# Minibinder designs against a Glossina trafficking protein

The target is Trafficking protein particle complex subunit 2-like protein from Glossina.

Target sequence: MAVCIAIIGKDNAPLYISIANIDKELDMQYRVHAALDVVEEKCQFINKATPESKELYLGMLYSTEAHKIYGFITNTKIKFILVMDSENVALRENEVRAVSKYM

Starting binder: MKLSKEERERLRRIAKELLRLANKAVDKAEKTYEEKGLSDEELEYEILSSIAKMLRPVIRRAEEFLERRRRRRG

Co-folded model of the target and the binder:
């Protein structure tokens, strides 16, 4: 189940944050903050490799036992962070991408 | 970036649509999983793909709205 969506401006200032369960607001803001760090890391690699890279789906940025966090970034550096409750996503983190494989 | 009340309301509607579409994307992926007997790994890839396909058009429209706003600010 989608529990949070955040729309973040180019300067990383939040433009709008929608949280499905207000009792979880602090947790969701933390999740979004952590997600923005991951977005910055991915953008550094993308810009170096493909400067006109897609305003695009960054995929799953990270996950916890409770949440899976997905990201999008536009050509104008507007970010969209989607937080999904892990109970609605069947797969476990241990089968996510081979990123650790290339370390 | 400061938004007018109209701009915030438009972003509010966009955010609600994105949440709705994310839930639909997972529902579609889970139906495919059940119908085709996908593995749990295949379900994860289906969810990733469905989220991208369903949300991208709305994200593009949101960018166009925000970009148009910047140009008008001059």

All structures and binding changes reported here were predicted by computation, and none was observed in an experiment.

## The second helix near the target's Y57

The first design changed the binder's E to P at position 41 and E to K at position 44. Both glutamates sat early in the second helix, without steady target contact. All told, the variant was predicted to bind no differently. Neither new residue reached the target, which may explain the indifference. The starting binder remained the template, the best design so far.

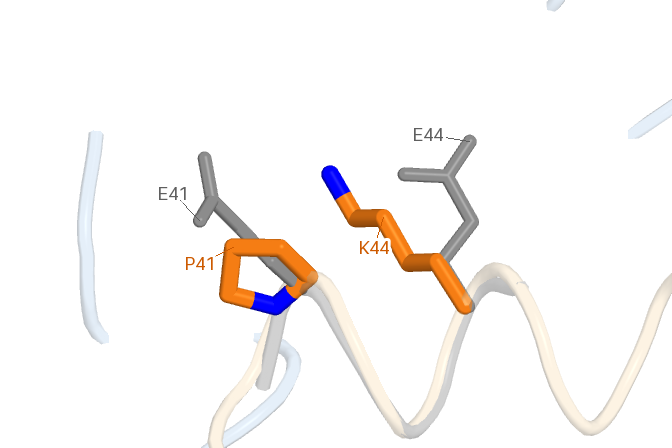
E to P at 41 and E to K at 44, with the old binder laid onto the new pose, old side chains gray, new ones orange, and no target residue (blue in other close-ups) near enough to draw. These views use one predicted model apiece and draw its polar contacts as dashes; only those that persist from model to model count as bonds in the text.

Next came L to D at position 48 and A to G at position 52. The binder's L48 had packed against the target's Y57 and Y70, with a backbone hydrogen bond to Y57, and A52 had also rested on Y57. My read of the prediction was a probable gain in affinity. D48 kept the leucine's contacts and added hydrogen bonds to the target's Y57 and M60 backbone, while G52 only grazed Y57 and F72. Aspartate can accept hydrogen bonds from an exposed loop, and glycine may have made room for the tyrosine ring, but their contributions could not be separated. This design became the template.

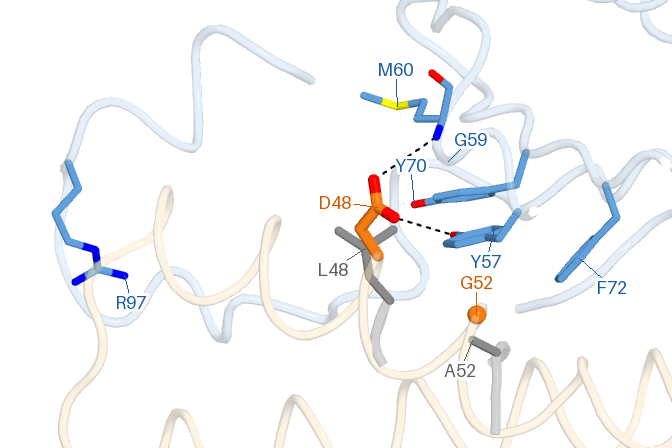
L to D at 48 and A to G at 52, with the target's Y57, G59, M60, Y70 and F72.

## Both helices across the target's strands

The next design combined R to Q at position 8, L to H at 11, A to T at 22 and D to E at 48. R8 had brushed the target's Y16, L11 had packed on its L15 and Y16, A22 on its L82, and D48 had held the Y57 loop. It seemed from the model that this variant bound far less strongly than the template. Q8 and H11 kept the same partners, T22 added the target's A2 and M84, and E48 lost a hydrogen bond to Y57. Polar side chains at the hydrophobic contacts of 11 and 22 were plausible causes.

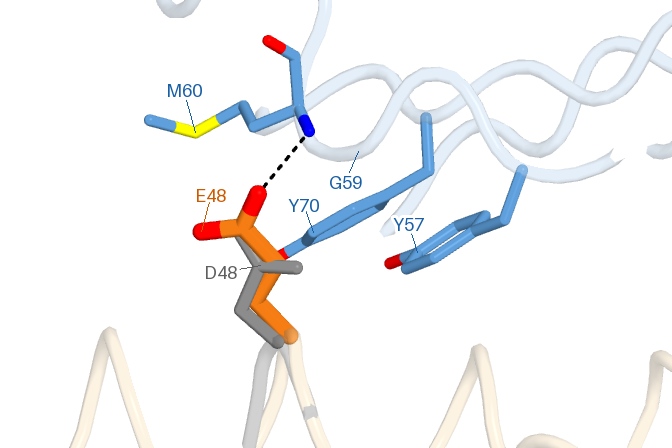
D to E at 48, with the target's Y57, G59, M60 and Y70.

Another design carried R to I at position 12, N to L at 23, D to N at 40 and L to P at 55. On the target, R12 had lain against Y16, N23 had hydrogen-bonded to the A2 backbone, D40 had skimmed L91, and L55 had packed on F72. With these applied, predicted binding was greatly reduced. No reliable pose emerged, so the new contacts were unknown. Proline may have disrupted the second helix, and leucine could not have made the asparagine's side-chain hydrogen bond.

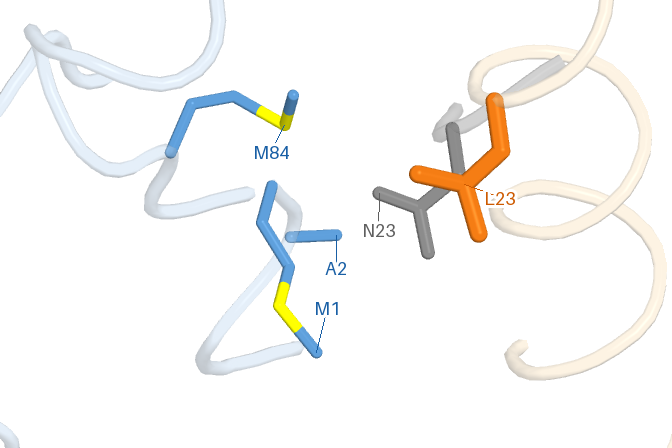
N to L at 23, laid onto the earlier design's pose, with the target's M1, A2 and M84.

R to N at position 8 was paired with L to R at position 66. R8 had only a glancing contact with the target's Y16, whereas L66 had packed against its L15 and I78. The pair appeared detrimental to predicted binding. N8 made no steady contact, R66 hardly reached I78, and the binder's A62 and E63 lost their packing on F80 and a hydrogen bond to T76, respectively. A charged side chain probably suited this hydrophobic patch poorly.

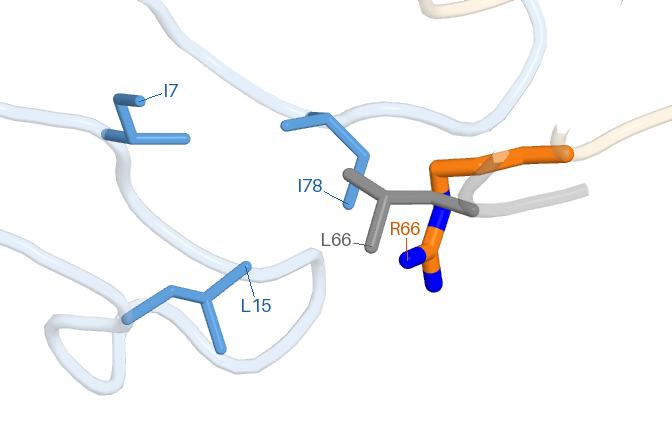
L to R at 66, with the target's I7, L15 and I78.

The following substitutions were A to F at position 22, N to W at 23, E to L at 30 and I to L at 47. A22 had met the target's L82 and N23 its A2 backbone, while E30 had been free and I47 had grazed its Y70. All told, the variant was computed to bind far more weakly. The pose shifted: F22 reached the target's Y70 and M84, W23 and L30 met its R92 and nearby residues, and the binder's L18 and L19 came off I5. The large rings likely pushed the first helix out of place, at a cost the new contacts did not repay.

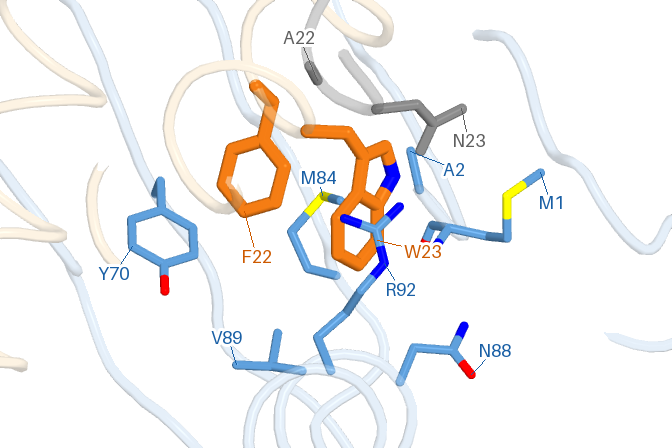
N to W at 23 and A to F at 22, with the target's M1, A2, Y70, M84, N88, V89 and R92.

## The rim around the target's K10, E55 and T76

One design introduced R to L at position 60 and R to E at position 70. R60 had skirted the target's K54 and E55, and R70 had sat near the like charge of its K10. My read was probably no real difference in predicted affinity. L60 packed on the target's L56, and E70 formed a salt bridge with K10. Salt bridges exposed to water often contribute little, which may have applied here. The template was unchanged.

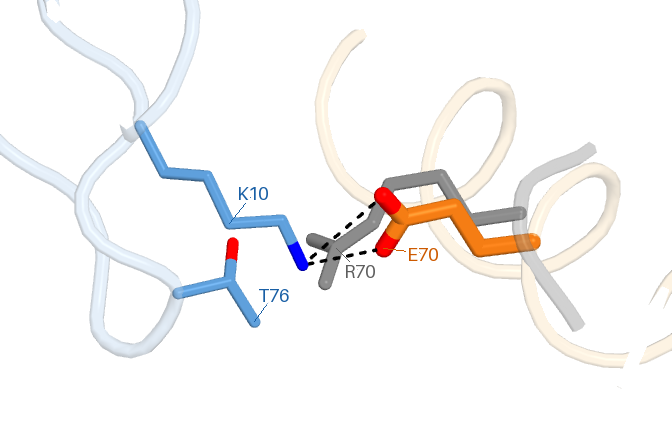
R to E at 70, with the target's K10 and T76.

Next were L to I at position 18, L to E at 19, E to L at 30 and E to D at 63. On the target, L18 had covered I5 and F80, and L19 had covered A2, C4 and I5. E30 had been free, and E63 had packed on T74 and hydrogen-bonded to T76, near the like-charged E55. It seemed that the modelled variant bound about as strongly as the template. I18 gave up F80, E19 gave up C4, L30 met R92, and D63 hydrogen-bonded to both threonines. Losses and gains may have balanced, and position 19 apparently did not need a hydrophobic residue.

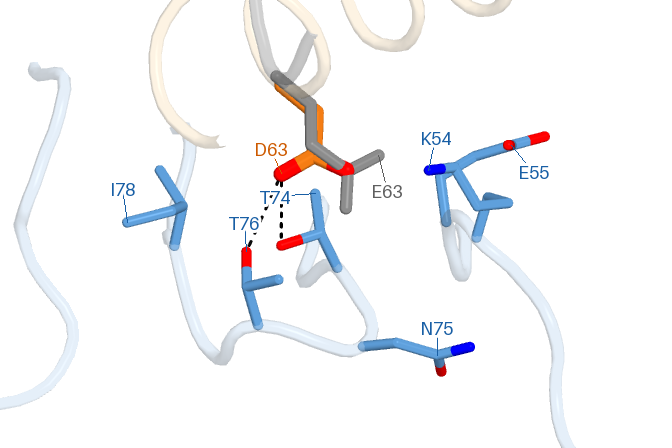
E to D at 63, with the target's K54, E55, T74, N75, T76 and I78.

A further design had R to T at position 60, E to T at 63, E to R at 67 and R to P at 70. R60 had been near the target's K54 and E55, E63 bonded to its T76, E67 just touching T76, and R70 beside its K10. With these applied, predicted binding was maintained. T60 hydrogen-bonded to E55, T63 kept only the packing on T74, and R67 and P70 had no steady partners. The bonds to T76 therefore looked dispensable, at least in this combination.

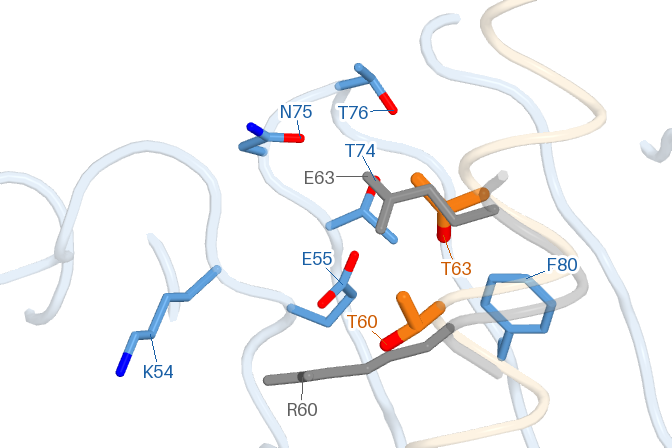
E to T at 63 and R to T at 60, with the target's K54, E55, T74, N75, T76 and F80.

## The target's F72 and F80, and the flanking contacts

The next set was D to E at position 40, E to I at 44, R to L at 60 and A to L at 62. D40 had brushed the target's L91, E44 its M60 and K68, and R60 its K54 and E55, while A62 had packed on its F80. The set appeared strongly detrimental to predicted binding. E40 and I44 made no steady contacts, L60 met L56, and L62 packed on I7 and F80. Since L60 had been tolerated earlier, crowding at 62 was a reasonable suspect, though the contacts alone did not explain the loss.

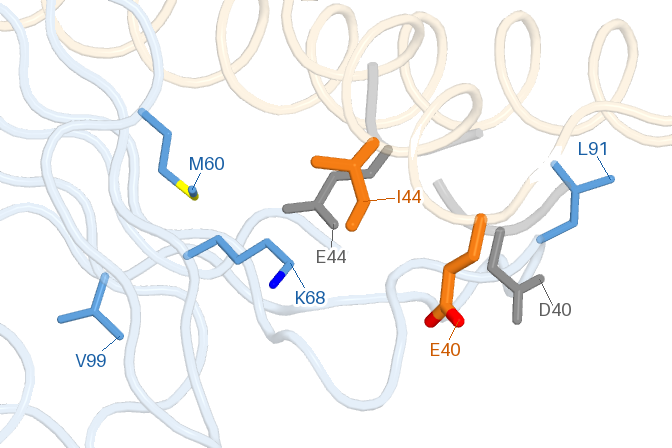
D to E at 40 and E to I at 44, with the target's M60, K68, L91 and V99.

Then came R to V at position 12, L to V at 19, Y to L at 33 and I to M at 59. R12 had lain on the target's Y16, L19 on its A2, C4 and I5, and I59 on its F72 and F80; Y33 had no steady partner. All told, the variant was expected to bind far more weakly. The new residues kept these partners except C4, but the binder's L11 left Y16, and D48 lost packing and a hydrogen bond with Y57. Valine's poor helix preference or methionine's length may have unsettled the fit.

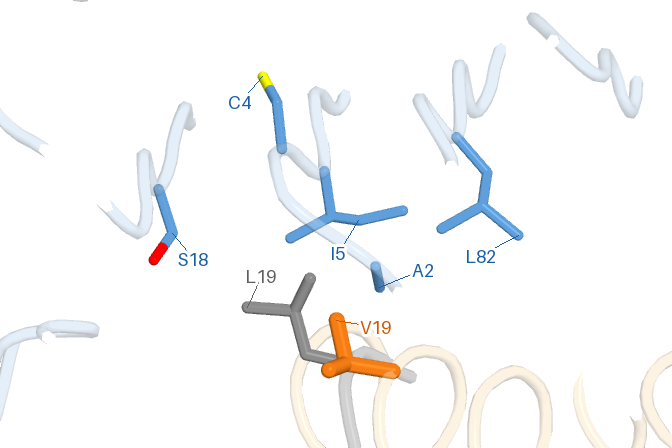
L to V at 19, with the target's A2, C4, I5, S18 and L82.

E to V at position 44 was combined with A to E at position 62. E44 had lightly touched the target's M60 and K68, and A62 had sat on its F80. My read of the model was a probable large loss in affinity. V44 grazed K68, E62 made no steady contact, and the binder's L66 traded the target's L15 for F80. Position 62 likely needed a small, nonpolar residue, although both designs that enlarged it also put a branched hydrophobic residue at 44.

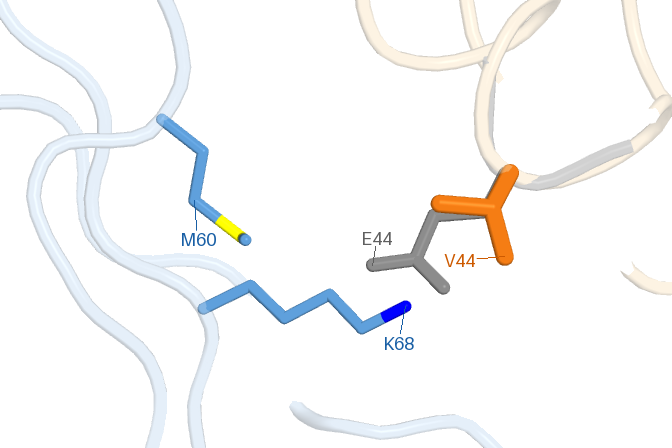
E to V at 44, with the target's M60 and K68.

## The Y57 loop, the central face and the helix end

Another design made D to L at position 48 and R to Q at position 60. D48 had hydrogen-bonded to the target's Y57 and M60 and packed on Y57 and Y70, while R60 had skirted its K54 and E55. It seemed that the variant was about equal to the template in predicted binding. L48 kept the backbone bond to Y57 and packed on Y57, G59, M60 and Y70; Q60 had no steady contact. Packing apparently could replace the aspartate's hydrogen bonds, hinting that G52 had mattered in the earlier gain.

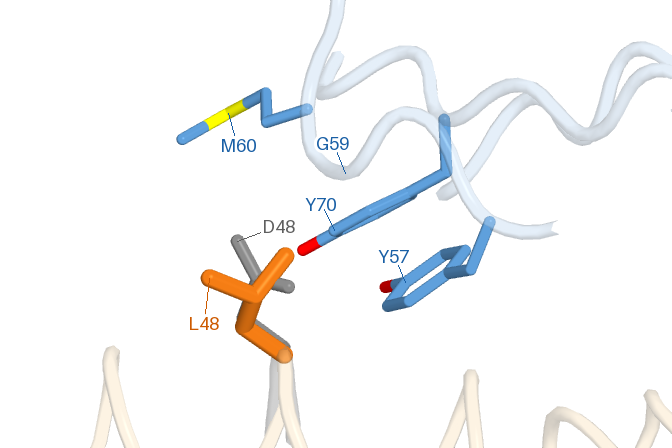
D to L at 48, with the target's Y57, G59, M60 and Y70.

The next design joined A to E at position 15, A to I at 22, E to D at 44 and L to Y at 55. A15, A22 and L55 had packed on the target's Y16, L82 and F72, respectively, and E44 had grazed its M60 and K68. With these applied, modelled binding was sharply reduced. The model could not place the binder with confidence. Enlarging several central residues together, and charging one, probably kept the helices from lying against the strands.

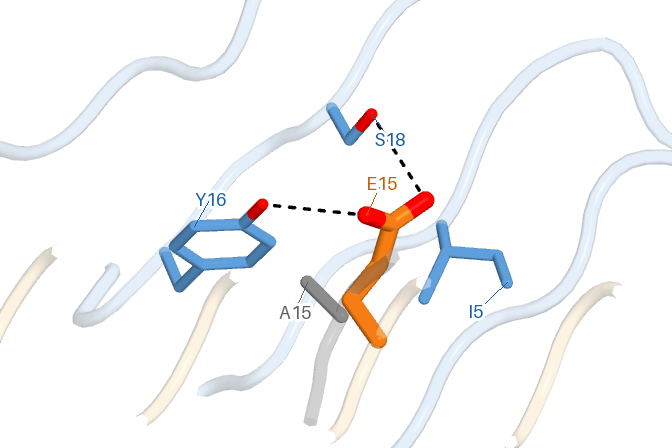
A to E at 15, with the target's I5, Y16 and S18.

R to H at position 56 came with R to Y at position 70. R56 had formed a salt bridge with the target's E55, and R70 had been near its K10. The pair appeared inconsequential for predicted binding. H56 packed on the target's L56 and Y70 of the binder on its K10 and I78, while the binder's E63 lost a hydrogen bond to T76. These rim positions were presumably exposed enough to accept varied chemistry.

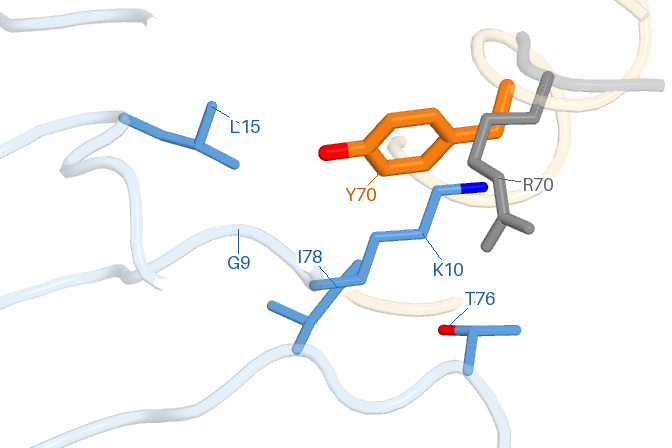
R to Y at 70, with the target's G9, K10, L15, T76 and I78.

Next were D to S at position 48 and I to P at position 59. D48 had engaged the target's Y57, M60 and Y70, and I59 its F72 and F80. All told, the variant was predicted to bind more weakly. S48 kept the hydrogen bonds to Y57 but lost the packing and the M60 bond, while P59 still met both phenylalanines. The thinner contact at 48, helix strain from proline, or both may have been responsible.

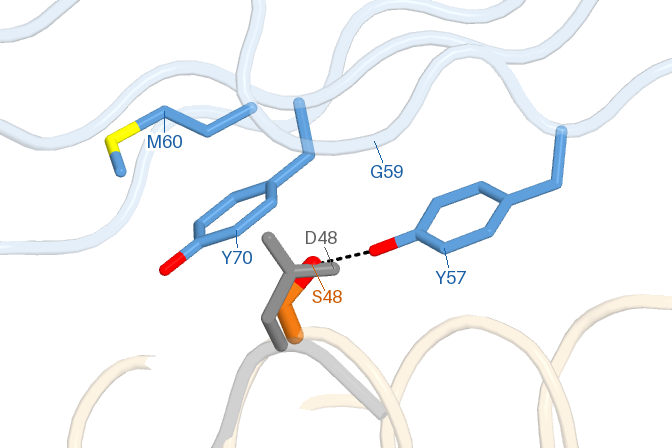
D to S at 48, with the target's Y57, G59, M60 and Y70.

D to Y at position 48 was then tried with R to E at position 60. D48 had held the target's Y57 loop and Y70, and R60 had barely reached its K54 and E55. My read of the prediction was probably no real difference. Y48 kept the backbone bond to Y57 and packed on Y57 and G59, while E60 grazed E55. Position 48 seemed to have room for a ring.

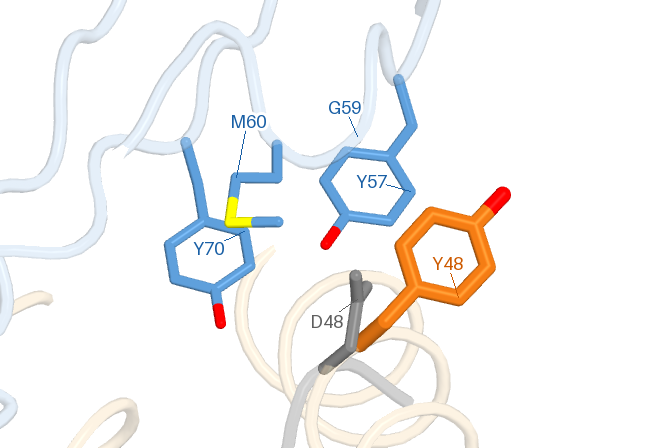
D to Y at 48, with the target's Y57, G59, M60 and Y70.

The following design carried L to S at position 19, I to V at 59, R to E at 60 and R to V at 69. L19 had packed on the target's A2, C4 and I5, and I59 on its F72 and F80. R60 had skirted its K54 and E55, and R69 had been free. It seemed from the model that this variant bound more strongly than the template. S19 only brushed A2 and I5, V59 kept both phenylalanines, E60 packed on L56, and V69 stayed free. The binder's A15 gained the target's I5 and A22 its M84, though I51 lost F72. Smaller side chains at 19 and 59 may have let the helices settle closer, but neither was tested alone. This design became the template.

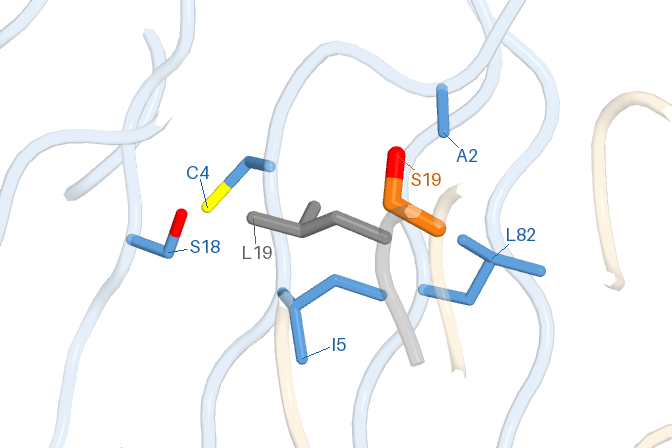
L to S at 19, with the target's A2, C4, I5, S18 and L82.

## What the predictions favored

That last template was the best design overall, with a confidently modelled interface and far stronger predicted binding than the start. It carried forward D48 and G52, followed by S19, V59, E60 and V69.

Final binder: MKLSKEERERLRRIAKELSRLANKAVDKAEKTYEEKGLSDEELEYEIDSSIGKMLRPVVERAEEFLERVRRRRG

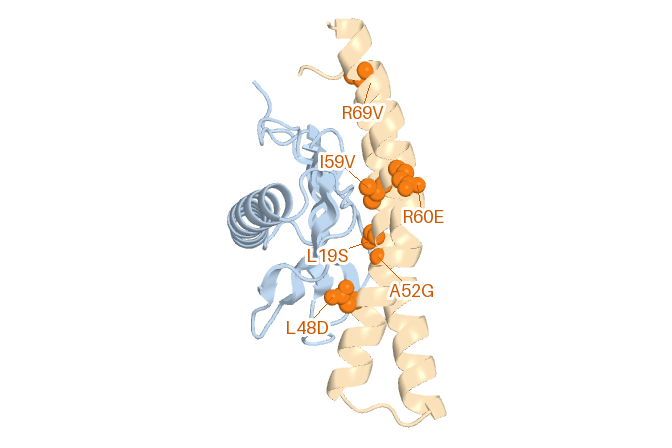
The final complex, with the target pale blue, the binder pale orange and side chains that differ from the start as orange spheres.

The predictions favored two intact helices lying close against the target's hydrophobic strands. The binder's L11, L18, I51, L55, V59 and L66 supplied medium-sized nonpolar side chains for the target's I5, L15, Y16, Y70, F72, I78, F80 and L82. Between them, the model preferred small residues: alanine at 15, 22 and 62, and, in the best design, serine at 19 and glycine at 52.

At the edges, the favored binder kept R12 on the target's Y16 and N23 bonded to its A2 backbone. Position 48 held a backbone hydrogen bond to the target's Y57, with aspartate, leucine or tyrosine packing there. Rim positions 56, 60, 63, 67 and 70 accepted varied side chains, and a new salt bridge there brought no evident predicted gain.

The predictions argued against bulk at 15, 22 and 62, polar or charged residues at 11 and 66, and proline in the middle of the second helix. Because substitutions always came in groups, each of these preferences remained an inference.